Substitutions in an antibody Fv directed at an Apple domain of factor XI

This site on an Apple domain of human coagulation factor XI poses a mixed chemical problem. Aromatic and aliphatic side chains on a helix and its neighbouring strands lie among lysines and exposed backbone groups, so a binder must cover nonpolar surface while compensating the polar groups from which it displaces water.

Target sequence: CVTQLLKDTCFEGGDITTVFTPSAKYCQVVCTYHPRCLLFTFTAESPSEDPTRWFTCVLKDSVTETLPRVNRTAAISGYSFKQC

Starting Fv: VH: QVQLVESGGGVVRPGRSLRLSCAASGFTVRDNLMNWVRQAPGKGLEWVAYIFLRSSQKYYRDSVKGRFTISRDDSKNTLYLQMNSLRTEDTAVYYCARNGLHLNSSGGYYFLMDVWGLGTTVTVSS VL: DIVMTQSPLSLSVTPGEPASISCRSSQSVEDESGFPELDWYLQKPGHSPQLLIYLGSNRFSGVPDRFSGSGSGTEYTLKISRVEAEDVGVYYCMQGTELPLTFGQGTKLEIK

Backbone model:
């Protein structure tokens, strides 16, 4: 069970959907809520100038529960708590 | 209609145990982050523990770790707090509270401590 | 643990006048993304707490617009532009940045 957030890290592939959250911690909560999400990548990028628009949270799955990691400044990745 | 109702409080001597229950209606306990928060007589609010949605991940404040256990029973839609080795400083009204999922109009998700129970009173005295 | 310090601890206000409650944290309650994980609650006499403000400045559904939250870093303020009799109770700030979750000591608001 991995609970730690991975700074400056992006998971490649496995995309289910993109949602928006105020932080990586909430991206993790949403991933845990989603029935299929096992991994996620959060990027502090807003696709809108609307101040109520939060940041990008890409929910992901993988049959091996792992994905390739790529260094990416300002990206934060992590895992669902479902395995915990 | 969303509701939380606590039960199981009472008067006990130090060293004894109590189990608090929190019955939920109008929503599913498993799909929400669930908390216990307590308030000693005449004092402020103190977070005790929470259990994560859809997992067994649990977190406790240091003063109760090892003595208290938070759990839920999905089939009964009920949250529990098992309190062992009770101390006089555990005397409080105990609230259960949910962090519910909220979605704003821009597609943003957030979990807010939006629903609180009525509280159940625990008194630990010699 | 992040210590949350409120001031004043007690506040007596004439109806229709403004009130301001301050909350200071022992360290930043902003997330790595700069988002403040700072909520405000009201506990009316004889009732359970109720959420007023989340993420520093967002009003929860049904909360009157006379309530507003502001601040950054370690310093946050709840303002009530025109205090009404129903606003009586104890106000708490809470940080959600790290465990354990911690509340301020509370600010009791009374009507003169």
């Amino acid at each position: 069970c991995v609970t730690q957030l991975l700074k400056d890290t992006c998971f490649e592939g496995g995309d289910i959907t993109t949602v928006f959250t105020p932080s990586a911690k909430y991206c993790q909560v949403v991933c845990t809520y989603h029935p299929r999400c096992l991994l996620f990548t959060f990027t502090a990028e807003s696709p809108s100038e609307d101040p109520t628009r939060w940041f990008t949270c890409v929910l992901k799955d993988s049959v091996t529960e792992t994905l390739p990691r790529v260094n990416r400044t300002a990206a934060i990745s992590g895992y669902s708590f479902k395995q915990c | 209609q969303v509701q939380l109702v606590e039960s199981g409080g009472g008067v006990v001597r130090p060293g004894r145990s109590l189990r608090l229950s929190c019955a939920a209606s109008g929503f599913t306990v498993r799909d929400n982050l669930m908390n216990w928060v307590r308030q000693a007589p005449g004092k402020g609010l103190e977070w005790v523990a929470y259990i994560f949605l859809r997992s067994s991940q649990k977190y406790y404040r240091d003063s109760v770790k090892g003595r208290f256990t938070i759990s839920r029973d999905d089939s009964k839609n009920t949250l529990y707090l098992q309190m062992n080795s009770l101390r006089t400083e555990d005397t409080a009204v105990y609230y259960c509270a949910r962090n519910g999922l909220h979605l704003n109009s821009s597609g943003g998700y957030y979990f807010l401590m939006d629903v609180w129970g009525l509280g159940t009173t625990v008194t630990v005295s010699s | 643990d992040i210590v949350m310090t409120q001031s004043p601890l007690s506040l007596s206000v004439t109806p229709g006048e403004p009130a301001s409650i301050s909350c200071r944290s022992s360290q930043s309650v902003e997330d790595e993304s700069g988002f403040p994980e700072l909520d405000w609650y009201l506990q009316k006499p004889g009732h359970s707490p109720q959420l007023l403000i989340y993420l520093g400045s967002n009003r929860f559904s049904g909360v009157p617009d006379r309530f507003s939250g502001s601040g950054s870093g370690t310093e946050y303020t709840l303002k009530i532009s025109r205090v009404e009799a129903e606003d009586v109770g104890v106000y708490y700030c809470m940080q959600g940045t790290e465990l354990p979750l911690t509340f301020g000591q509370g600010t009791k608001l009374e009507i003169k």

The structures and outcomes described here all come from computation, not measurement. Numbering runs sequentially along each chain and follows no antibody scheme. Binder residues are marked VH or VL, and all others belong to the target. Each design is built on, and compared with, the best one so far, called the reference.

Predicted binding of the VH L33N+Y110V variant is severely impaired. In the starting Fv, VH L33 in CDR-H1 has no consistent contact, while VH Y110 in CDR-H3 lies against target P22, Y26 and W54. The variant cannot be placed reliably on the target, so there are no new contacts to explain the loss, and neither substitution can be blamed alone. The starting Fv remains the reference.

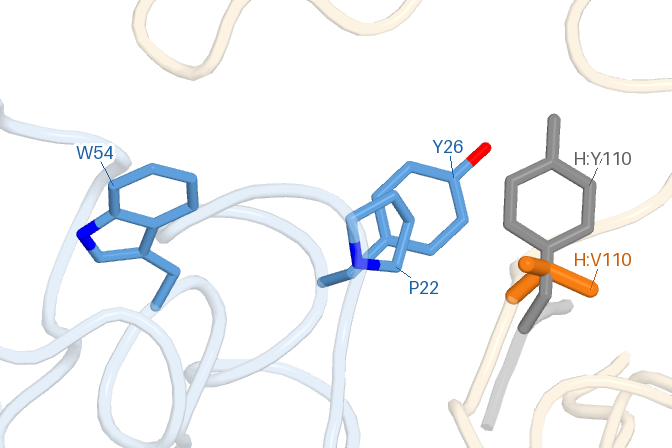
VH Y110V beside target P22, Y26 and W54, with the old side chain in gray, the new one in orange and target residues in blue. Here and below, any dashes link polar atoms that lie close in one sampled model; some don't hold up in repeat predictions, and the text doesn't count them.

The predicted consequence of VH G108F+F111L is strengthened binding. In CDR-H3, VH G108 only grazes target F20 and W54, whereas the phenylalanine covers F20, T21 and P22. VH L111 keeps the contact with target V29 and adds Y26. The extra nonpolar burial plausibly outweighs the hydrogen bonds that the loop loses to target T52, although this design does not separate the two substitutions. Both are carried forward.

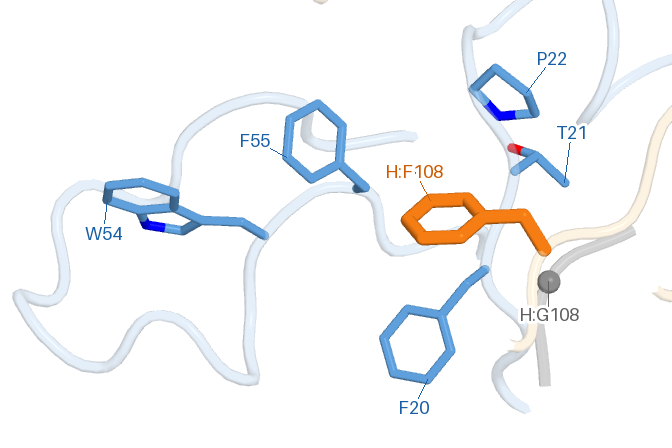
VH G108F with target F20, T21, P22, W54 and F55.

The VL T97L form is expected to grip the target about as tightly as the reference. Threonine and leucine at this CDR-L3 position both merely brush target K25, which suggests that the larger side chain finds little to bury. The substitution is not kept.

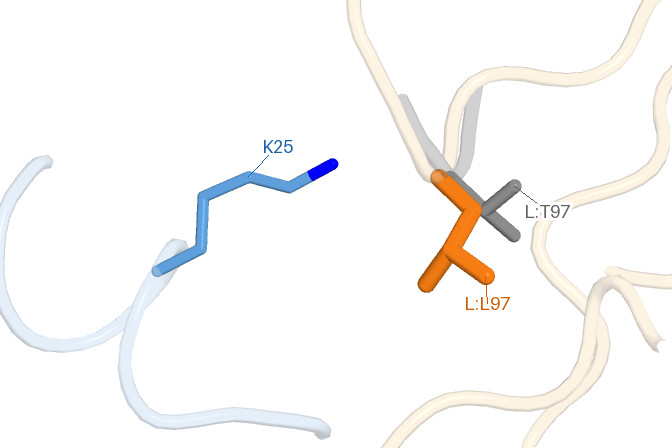
VL T97L next to target K25.

With VH G107W+L111M installed, the Fv is predicted to be an inferior binder. Tryptophan at VH 107 makes no more than the glancing contact that glycine makes with target F20, and VH M111 meets Y26 and V29 as leucine does. Elsewhere, some CDR-H2 contacts appear, but VH L101 loses target V30 and VL S33 loses F55. An unburied indole or the more flexible methionine could be responsible. Neither is retained.

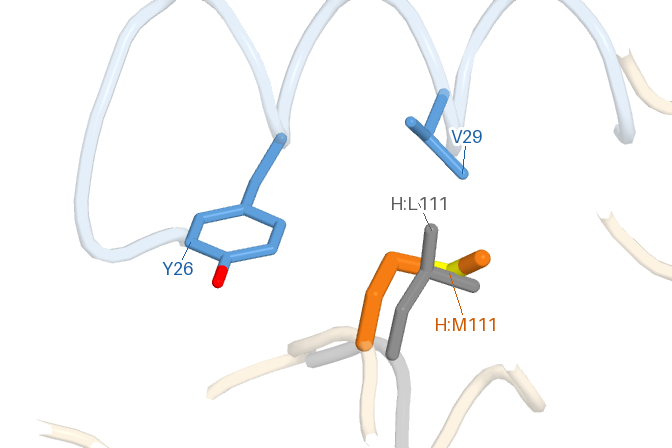
VH L111M with target Y26 and V29.

The VH R54F + VL E37L variant is modelled to bind less strongly than the reference. VH R54 in CDR-H2 rests on target Y33 and hydrogen-bonds to its backbone; in a shifted pose, phenylalanine lies against T32, F81 and K82 instead. VL E37 in CDR-L1 forms a salt bridge with target K25 and a hydrogen bond with Y26, whereas leucine scarcely reaches Y26. Both substitutions remove directional polar interactions, so either may contribute, and the pair is dropped.

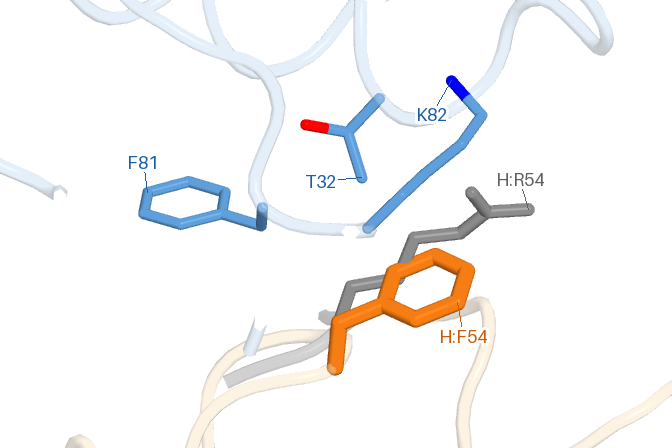
VH R54F with target T32, F81 and K82, the old binder superimposed on the new pose.

VH L53G leaves the Fv about as good a binder in the prediction. The CDR-H2 leucine sits against target T32 and Y33, which glycine hardly contacts. Neighbouring packing also thins, but hydrogen bonds form from the VH L33 backbone to target Y33 and from VH S55 to the backbone of F81, perhaps offsetting the loss. The reference keeps its leucine.

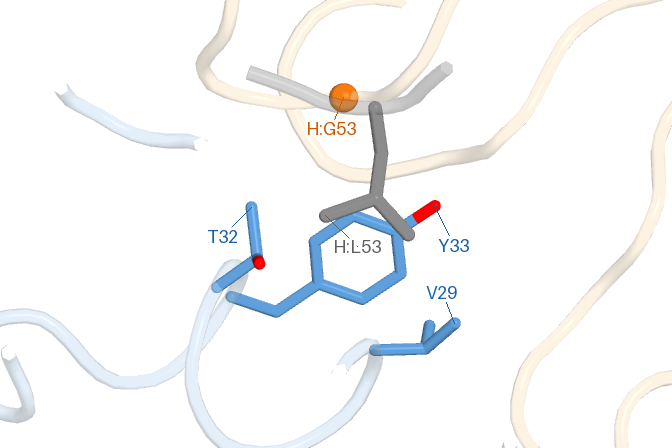
VH L53G with target V29, T32 and Y33.

In computed binding, the VH F108T variant is impaired. Threonine touches target T21 and W54, giving up the phenylalanine's contacts with F20 and P22. New hydrogen bonds from VH S106 to target D50 and T52 do not make up the difference. This single substitution shows that the position matters, probably because a broad ring can span an aromatic and proline surface that a short polar side chain cannot. VH F108 stays.

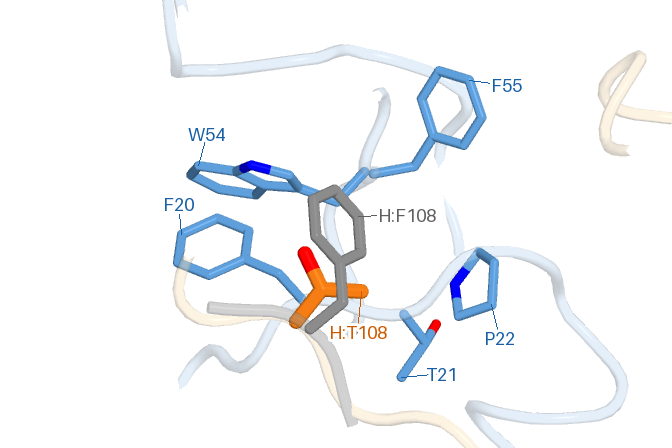
VH F108T with target F20, T21, P22, W54 and F55.

VH S56N results in stronger predicted binding. The CDR-H2 serine hydrogen-bonds to the backbone of target C84, yet the asparagine has no persistent contact. The pose shifts: VH R30 now bonds to the C84 backbone, VH N32 bonds to Y33 and VH F52 meets K25, while the bond from VH R54 to Y33 is among the contacts lost. Local contacts do not explain the gain, which may be indirect. This design becomes the reference.

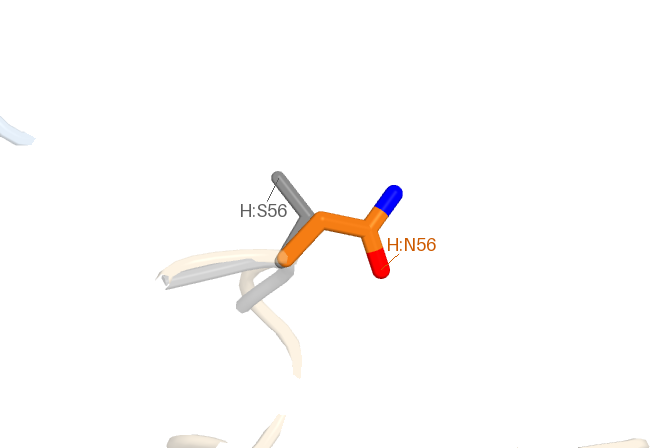
VH S56N, with the old binder superimposed on the new pose and no target residue near enough to draw.

The VH Y110V form is predicted to hold the target more tightly. Valine keeps the tyrosine's contact with target P22 but not with Y26. The pose shifts again, restoring VH D31 against Y33, VH F52 against T32 and the bond from VH R54 to the Y33 backbone. The smaller side chain may allow this reseating, and it is carried forward. The same substitution was part of the heavily impaired first design, so its effect appears to depend on the surrounding sequence.

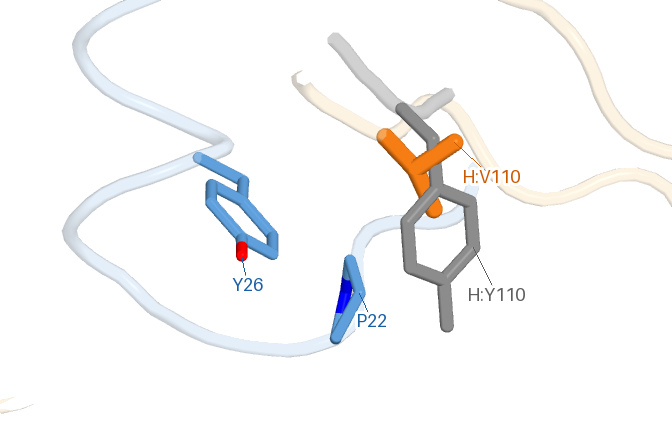
VH Y110V with target P22 and Y26.

With VL D31Q+E32V in place, the Fv is expected to be a far inferior binder. In CDR-L1, VL Q31 preserves the aspartate's contact with target S23 and adds a hydrogen bond. VL E32, however, lies along S23, F42 and I76 and bonds to the backbone of A24, whereas valine contacts only A44. Losing the glutamate's reach and polar tip is a plausible cause, but the pair removes two negative charges and neither change is isolated. Both are discarded.

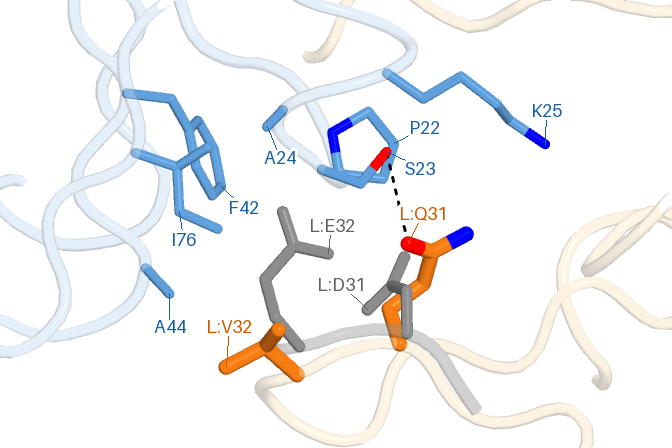
VL D31Q+E32V among target residues including S23, A24, F42, A44 and I76.

The VH L111F variant is computed to bind about as strongly as the reference. Both side chains lie against target Y26 and V29, so this helical patch seems to accept either hydrophobic residue. The neutral reversion also suggests that VH G108F supplied most of the earlier joint gain, although the background has since changed. VH L111 is retained.

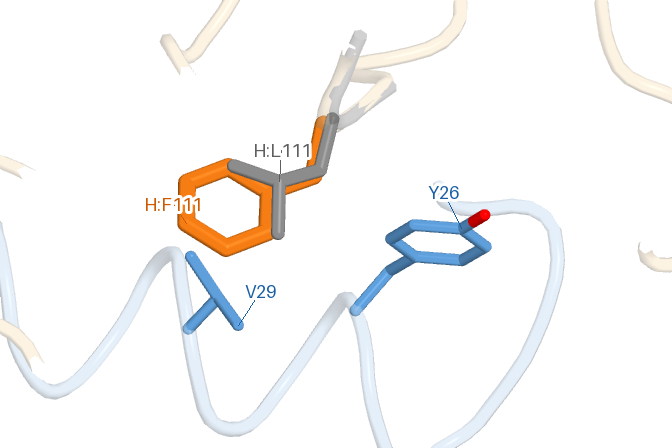
VH L111F with target Y26 and V29.

VH R54G makes the Fv a much weaker binder in the model. The arginine's packing against target Y33 and its hydrogen bond to that backbone both disappear, and glycine only skims T32, F81 and K82. VH F52 also loses V29 and T32. Removing the side chain probably costs a polar anchor and may loosen CDR-H2 as well. The reference is unchanged.

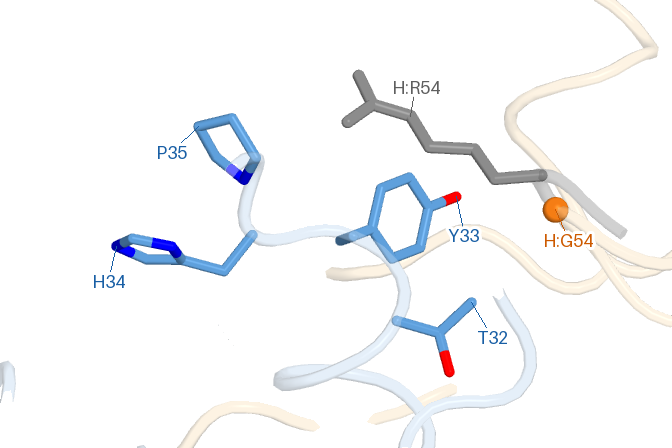
VH R54G with target T32, Y33, H34 and P35.

Predicted binding of the VL G96D+T97L variant is essentially unchanged. VL D96 keeps the glycine's backbone hydrogen bond to target K25 and adds a salt bridge, while VL L97 loses the backbone bond that threonine makes to the same lysine in this reference. The effects may cancel, or the new ion pair may barely repay the cost of shedding water. Neither substitution is adopted.

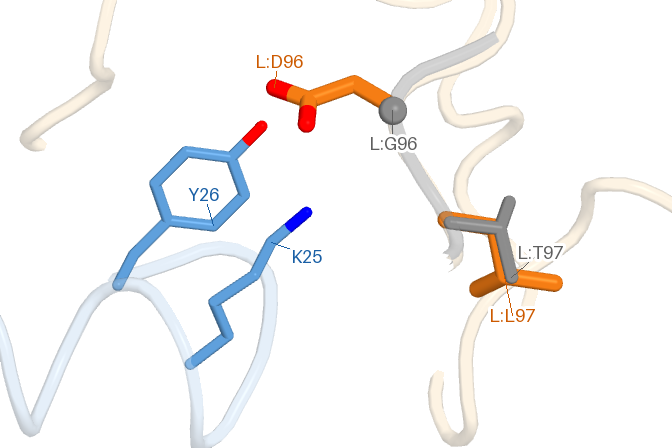
VL G96D+T97L with target K25 and Y26.

The expected consequence of VH R54N is preserved binding. Asparagine gives up the arginine's contacts with target Y33 but hydrogen-bonds to the backbone of adjacent T32. Taken with the glycine and phenylalanine variants, this suggests that a side chain able to bond to the helix backbone matters more here than length or positive charge. The reference keeps arginine.

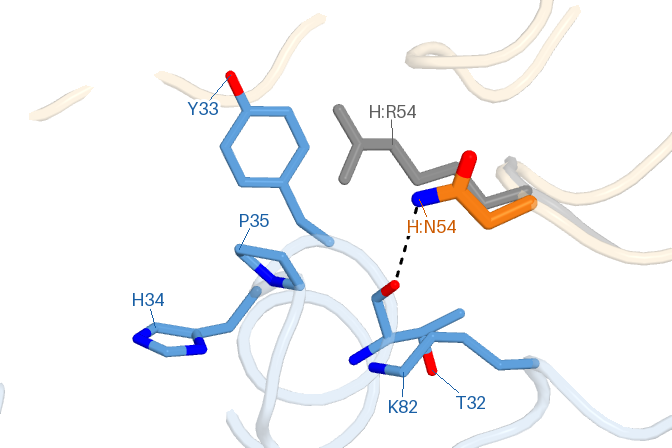
VH R54N with target T32, Y33, H34, P35 and K82.

The VH L33N + VL T97L form is modelled to grip the target slightly more tightly. VH N33 makes marginal contact with target V29, where leucine has no stable partner, and VL L97 loses the threonine's backbone bond to K25. Elsewhere, VH L53 gains V29 and VH V110 loses P22. These contacts do not clearly explain the small gain or assign it to either substitution. Both enter the reference.

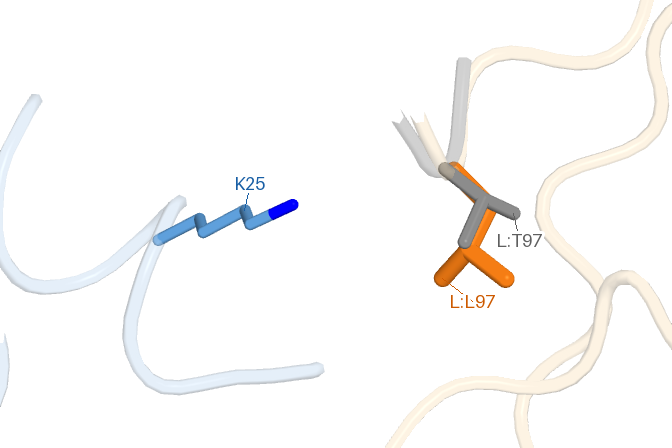
VL T97L beside target K25.

With VH F52I installed, the Fv is predicted to be a roughly equivalent binder. The CDR-H2 phenylalanine spans target V29, T32 and F81, while isoleucine reaches only F81. VH L101 picks up V29 and VH V110 regains P22, which may compensate for the smaller side chain. The substitution is not carried forward.

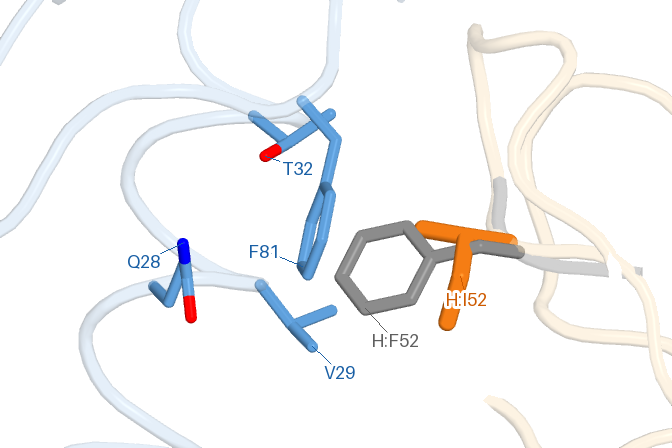
VH F52I with target Q28, V29, T32 and F81.

VH F52L+L111W leaves the Fv a far weaker binder by prediction. In the reference, VH F52 contacts target V29, T32 and F81, and VH L111 contacts Y26 and V29. No dependable pose emerges for the variant. Since isoleucine is tolerated at VH 52, crowding of the helix by tryptophan is a reasonable suspicion, but neither substitution is tested alone. The reference stands.

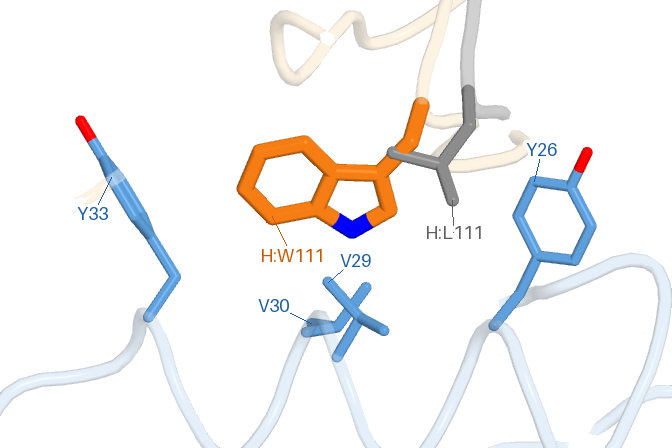
VH L111W with target Y26, V29, V30 and Y33.

The best design overall carries VH L33N+S56N+G108F+Y110V+F111L and VL T97L. It is predicted to bind far better than the starting Fv, and its interface is modelled with confidence.

Final Fv: VH: QVQLVESGGGVVRPGRSLRLSCAASGFTVRDNNMNWVRQAPGKGLEWVAYIFLRSNQKYYRDSVKGRFTISRDDSKNTLYLQMNSLRTEDTAVYYCARNGLHLNSSGFYVLLMDVWGLGTTVTVSS VL: DIVMTQSPLSLSVTPGEPASISCRSSQSVEDESGFPELDWYLQKPGHSPQLLIYLGSNRFSGVPDRFSGSGSGTEYTLKISRVEAEDVGVYYCMQGLELPLTFGQGTKLEIK

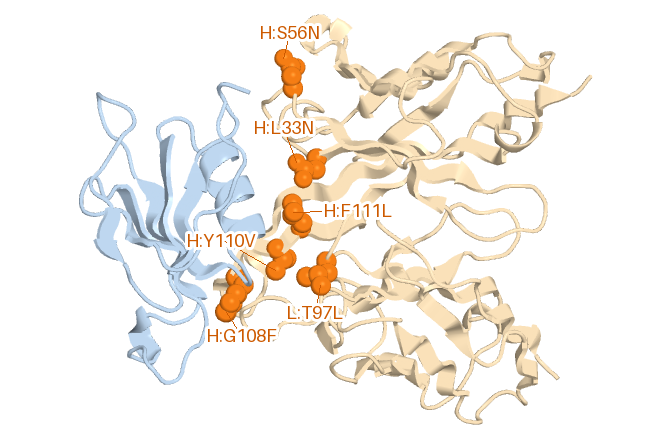
The whole final complex, with the target in pale blue, the binder in pale orange and side chains that differ from the start as orange spheres.

Against this target, the predictions favor a hydrophobic CDR-H3 flanked by polar anchors. VH 108 does best with an aromatic ring over target F20, T21 and P22, next to VH Y109, which covers V19 and V30 and pairs with the F20 backbone. VH 111 accepts leucine or phenylalanine against Y26 and V29. In CDR-H2, VH 52 accepts phenylalanine or isoleucine near target F81, and VH 54 favors arginine or asparagine, bonding to the backbone at Y33 or T32. Asparagine at VH 56 and valine at VH 110 are favored in the backgrounds where they were adopted, possibly through the pose. The favored CDR-L1 keeps its acidic residues: VL D31 at target S23, VL E32 at A24, F42 and I76, and VL E37 at Y26.

The predictions disfavor glycine at VH 54 and threonine at VH 108. On the less direct evidence of paired substitutions, they also argue against nonpolar replacements for the CDR-L1 glutamates and against tryptophan at VH 107 or VH 111. Changes at VH 53, VL 96 and VL 97 make little difference to predicted binding, even when the design gains a salt bridge to target K25.